# Reading an antibody interface on a Herbaspirillum phosphopantetheine-binding protein

The binder covers a mostly helical surface of this Herbaspirillum phosphopantetheine-binding protein, where hydrophobic side chains lie among acidic residues and adjoining loops. It is an antibody Fv, and numbering runs sequentially along each chain.

Target sequence: MEWINIINEVVPYTMGGARNGVKLTGEEESFYDVGLDSLDVAALSVYLCEVLAVPPSVERNGDLGNIADMIAFLDQHAVRRNLTVPQIRALLD

Starting design: VH: QVQLVQSGAEVKKPGSSVKVSCKASGGTFSNFLIIWVRQAPGQGLEWMGRIIPLFGTTNYAQKFQGRVTITADKSTTTAYMELSSLRSEDTAVYYCARYDLRSKEGILQDWGQGTLVTVSS VL: DIQMTQSPSTLSASVGDRVTITCRASQSVRSSLAWYQQKPGKAPKLLIYKASNLKSGVPSRFSGSGSGTEFTLTISSLQPDDFATYYCQQYHSTPGTFGQGTKLEIK

Every structure and every effect on binding described here comes from a computational prediction, and none is measured. Each variant is built on the current lead, which begins as the starting design.

## Variant 1

Heavy-chain CDR-H2 takes R to F at position 50 and L to Y at position 54. The variant scores level with the current lead. Heavy-chain Y54 rests against target V46 and E50, which the leucine only grazes, while F50 gives up the arginine's faint contacts. The added packing brings no net benefit, and neither mutation is kept.

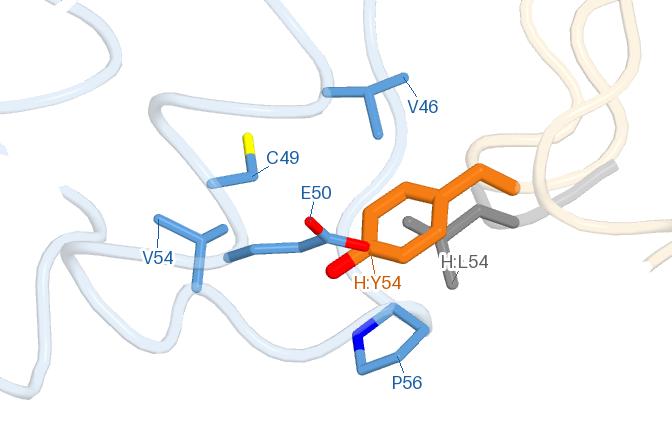
Heavy-chain L to Y at position 54 near target V46 and E50, with the old side chain gray, the new one orange and target residues blue. Each close-up shows one of several predicted models, with close polar atoms joined by dashes; the text follows the consensus of the predictions, so the two can differ.

## Variant 2

Heavy-chain F to S at position 55 joins light-chain N to Q at position 53 and Y to D at position 91. This set underperforms in silico and is dropped. The small serine loses the phenylalanine's packing against target C49 and P56. Light-chain D91 keeps its backbone hydrogen bonds to target S38 but stops packing against D37, and Q53 loses only a marginal contact. Lost aromatic surface and an acid near target D37 are both plausible costs.

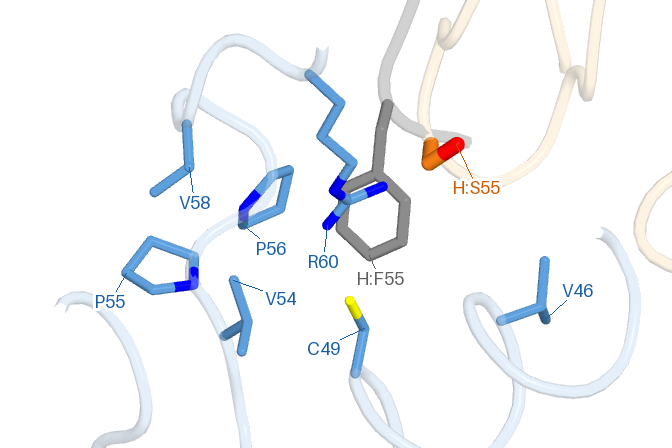
Heavy-chain F to S at position 55, with target C49, P56 and R60.

## Variant 3

The light-chain mutations are R to H at position 30 and N to Q at position 53. The score is essentially unchanged, so the current lead stays. In CDR-L1, histidine loses the arginine's hydrogen bonds to the backbone of target Y32 and D33, while glutamine brushes target R19 much as asparagine does. Those bonds may be dispensable, or offset by new packing between heavy-chain I107 and target L39.

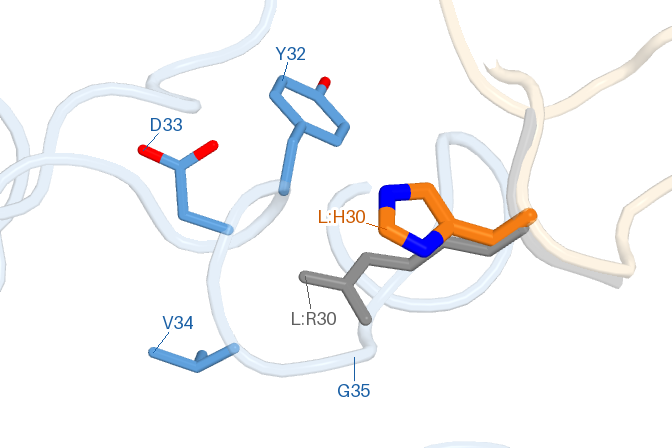
Light-chain R to H at position 30 beside target Y32, D33 and G35.

## Variant 4

Three heavy-chain mutations come together: I to Y at position 52, N to R at position 59 and L to M at position 101. The result is far inferior by the score and is discarded. Heavy-chain Y52 meets target V46 instead of A42, the new arginine finds no stable partner, and the methionine lacks the leucine's backbone hydrogen bond to target Y47. The binder shifts, losing its salt bridge to target E50 and hydrogen bonds to D33 and D37. The larger side chains may not fit the original pose.

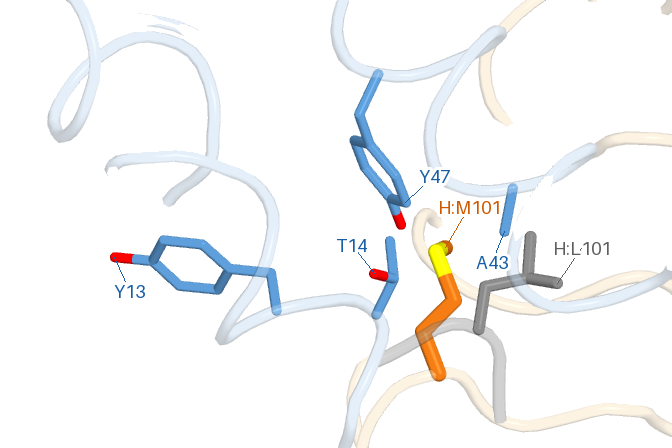
Heavy-chain L to M at position 101 near target A43 and Y47, with the old binder overlaid on the new pose.

## Variant 5

Here the heavy-chain mutations are F to Y at position 55 and Y to I at position 99. They roughly tie with the current lead and are not retained. Heavy-chain Y55 keeps target C49 and P56 and adds V46 and R60. In CDR-H3, isoleucine covers target L39 as tyrosine does, suggesting that this contact needs no ring.

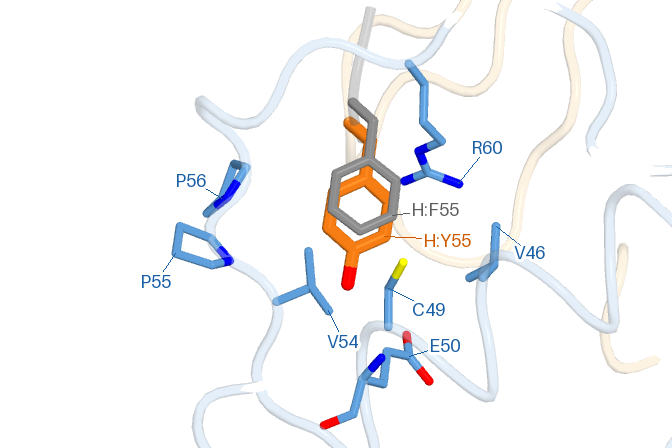
Heavy-chain F to Y at position 55 among target V46, C49, P56 and R60.

## Variant 6

Heavy-chain T to I at position 28 is paired with R to K at position 102. The pair outperforms in silico and becomes the current lead. In CDR-H3, lysine preserves the packing against target Y47 and the salt bridge to E50, though the binder loses hydrogen bonds to target L92 and Y47. Position 28 makes no lasting contact either way, so the contacts do not explain the gain.

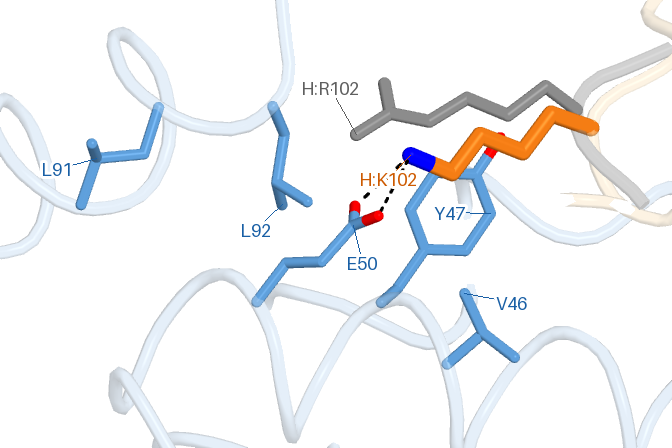
Heavy-chain R to K at position 102, with target Y47, E50 and L92.

## Variant 7

Light-chain CDR-L3 receives S to H at position 93, P to V at position 95 and G to W at position 96. This variant is superior by the score, and all three carry forward. Where serine only skims target S38, histidine makes a backbone hydrogen bond to it and leans on Y32. Tryptophan hydrogen-bonds to target S38 and packs against L39, plausibly filling space that glycine leaves empty. The valine makes no steady contact, though it could affect loop shape.

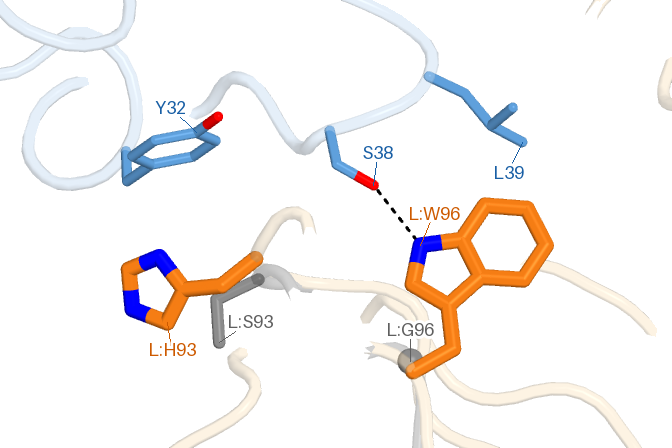
Light-chain S to H at position 93 and G to W at position 96, with target Y32, S38 and L39.

## Variant 8

Heavy-chain K to R at position 102 comes with light-chain W to L at position 96. The variant underperforms by a wide margin in silico and is set aside. Arginine restores the hydrogen bond to the backbone of target L92, but leucine loses both the bond to target S38 and the packing against L39. Lacking the indole's size and NH donor probably hurts, although the reversion may contribute too.

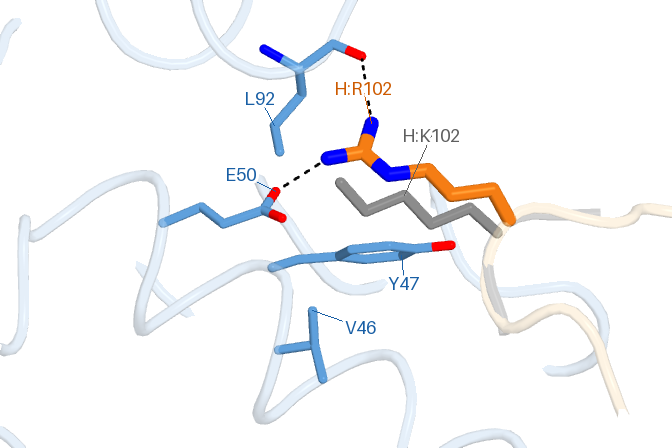
Heavy-chain K to R at position 102 near target Y47, E50 and L92.

## Variant 9

The mutations are heavy-chain K to L at position 102 and light-chain K to N at position 50. By the score this is inferior, and both lysines stay. Leucine packs against target V46 and Y47 but cannot pair with E50, while asparagine in CDR-L2 loses the salt bridge to target D37 and the packing against R19. Removing two charge pairs on an acidic surface is the likely cost.

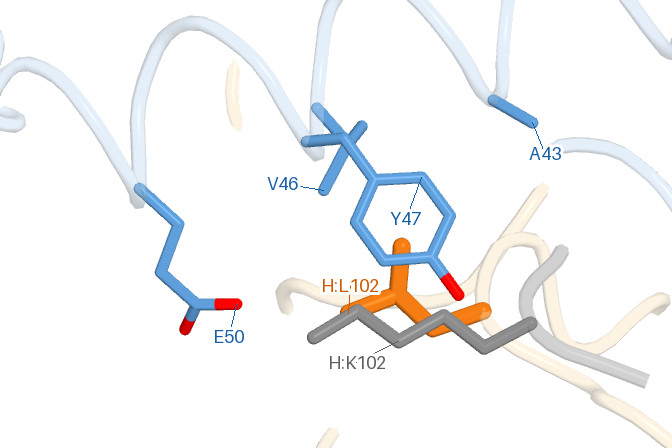
Heavy-chain K to L at position 102 beside target V46, Y47 and E50.

## Variant 10

Heavy-chain K to R at position 102 now accompanies light-chain R to G at position 30. The combination underperforms in silico and is not kept. Arginine still pairs with target E50, but glycine abandons target Y32 and D33. Since variant 3 tolerates losing those hydrogen bonds, the reversion or glycine's flexibility may matter more.

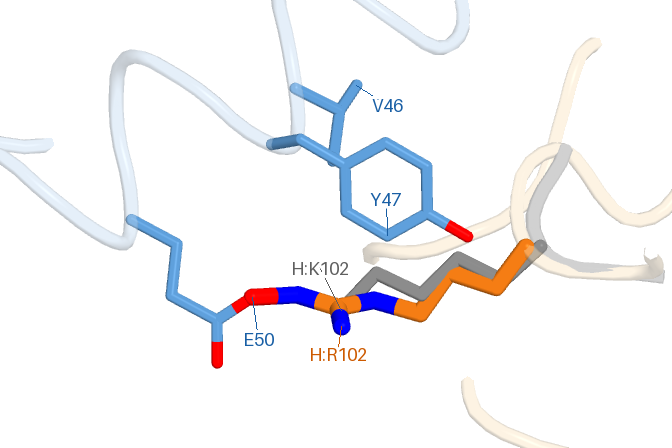
Heavy-chain K to R at position 102, with target V46, Y47 and E50.

## Variant 11

Heavy-chain L to V at position 33 and G to S at position 106 join light-chain Y to Q at position 91. The current lead remains superior by the score. Glutamine loses all of the tyrosine's contacts with target D37, S38 and L39. The pose shifts, with heavy-chain R50 taking up those residues and V33 reaching target L39, while the serine stays peripheral. Light-chain Y91 may therefore help set the binder's orientation.

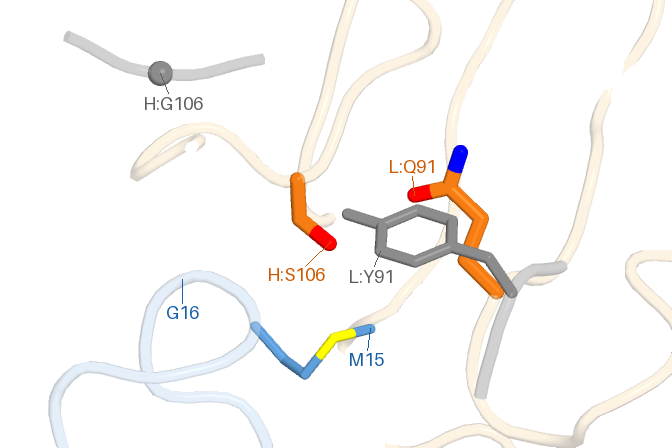
Light-chain Y to Q at position 91 and heavy-chain G to S at position 106, with target M15 and G16 and the old binder overlaid on the new pose.

## Variant 12

The single mutation is heavy-chain I to L at position 52. It outperforms in silico and carries forward. Leucine makes less contact with target A42 than isoleucine, but heavy-chain L54 gains target S45 and C49, and heavy-chain F55 trades target V46 for E59. Moving the side-chain branch probably lets CDR-H2 settle better, even though light-chain Y91 loses a backbone bond to target S38.

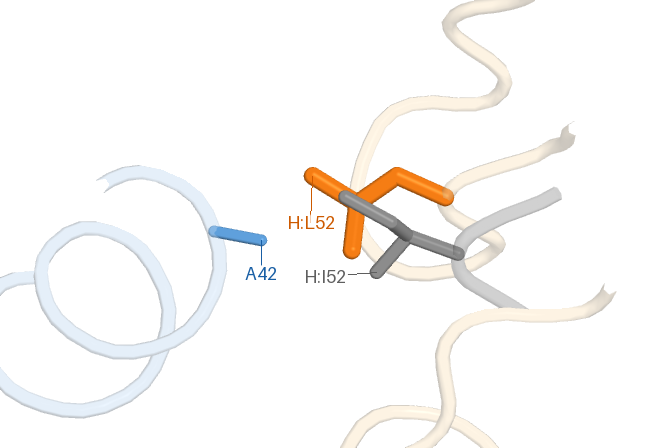
Heavy-chain I to L at position 52 next to target A42.

## Variant 13

Heavy-chain K to D at position 104 is combined with light-chain H to R at position 92. The pair is inferior by the score and is dropped. Arginine keeps the backbone bond to target S38 but replaces ring packing against Y32 with a hydrogen bond to its backbone. Aspartate loses a glancing contact with target L92. Either the lost packing or extra negative charge could be responsible.

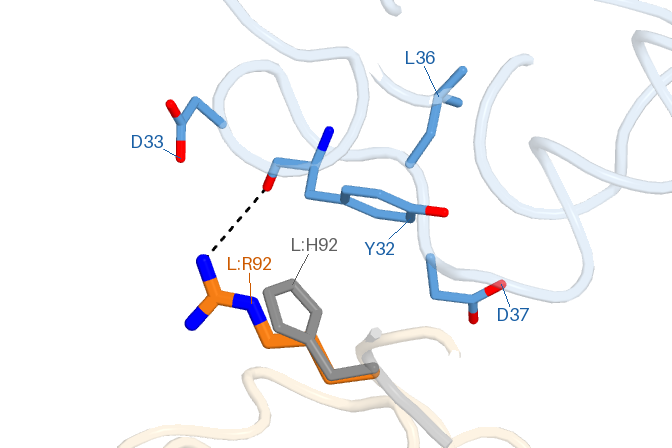
Light-chain H to R at position 92 near target Y32, D33 and D37.

## Variant 14

The light-chain mutations are R to G at position 30, H to L at position 92 and H to V at position 93. In silico they underperform, leaving the current lead in place. Backbone bonds to target S38 survive, but neither aliphatic residue packs against target Y32, and glycine loses target D33. Light-chain K50 also loses a salt bridge to target D40. Backbone bonding alone seems insufficient here.

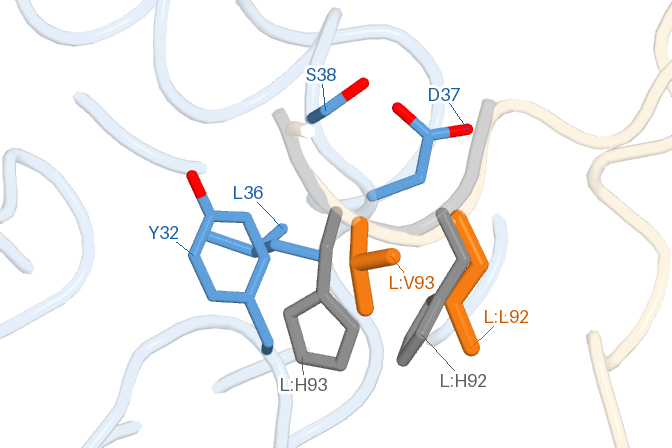
Light-chain H to L at position 92 and H to V at position 93, with target Y32, D37 and S38.

## Variant 15

Heavy-chain K to F at position 102 and G to T at position 106 accompany light-chain Y to E at position 49. This variant is far inferior by the score and is rejected. Phenylalanine lies against target A43, V46 and Y47 but forfeits the E50 salt bridge. The framework glutamate loses the tyrosine's contact with target M15, which the threonine only grazes. CDR-H2 also loses packing against target S45 and C49, so charge and fit probably both suffer.

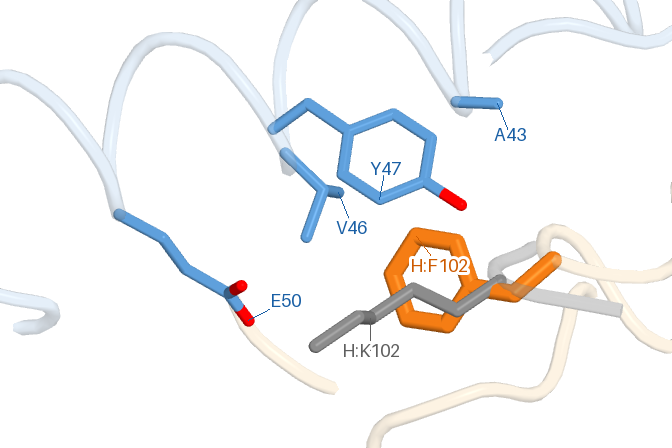
Heavy-chain K to F at position 102 among target A43, V46, Y47 and E50.

## What the predictions favor

Variant 12 is the best overall, far superior to the start by the score and with a confidently predicted interface. It carries heavy-chain I28, L52 and K102, plus light-chain H93, V95 and W96.

Final design: VH: QVQLVQSGAEVKKPGSSVKVSCKASGGIFSNFLIIWVRQAPGQGLEWMGRILPLFGTTNYAQKFQGRVTITADKSTTTAYMELSSLRSEDTAVYYCARYDLKSKEGILQDWGQGTLVTVSS VL: DIQMTQSPSTLSASVGDRVTITCRASQSVRSSLAWYQQKPGKAPKLLIYKASNLKSGVPSRFSGSGSGTEFTLTISSLQPDDFATYYCQQYHHTVWTFGQGTKLEIK

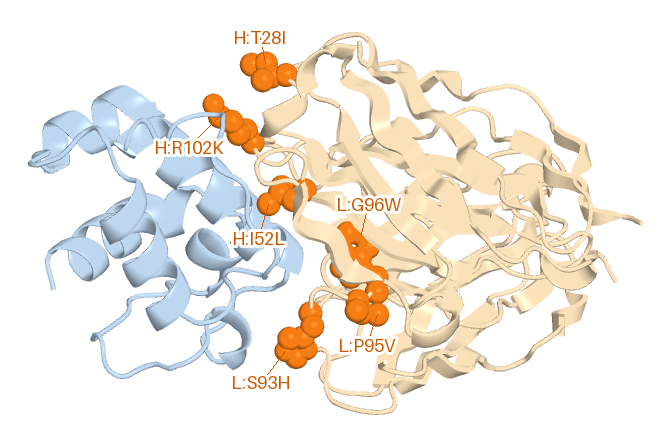
The final complex, with the target pale blue, the binder pale orange and side chains that differ from the start as orange spheres.

Around target Y32, S38 and L39, the predictions favor rings at light-chain Y91, H92, H93 and W96, which combine packing with hydrogen bonds. Over target A42 to C49, they favor hydrophobic heavy-chain L54, F55 and L101, supported by leucine at position 52, the only mutation tested alone. For the acids, they favor lysines: heavy-chain K102 for target E50, and light-chain K50 for target D37 and D40.

For predicted binding, avoid removing those charges, replacing the CDR-L3 rings or heavy-chain F55 with non-aromatic residues, or adding bulk at heavy-chain positions 52, 59 and 101 together. These warnings come from combined mutations, so each position's share remains an inference.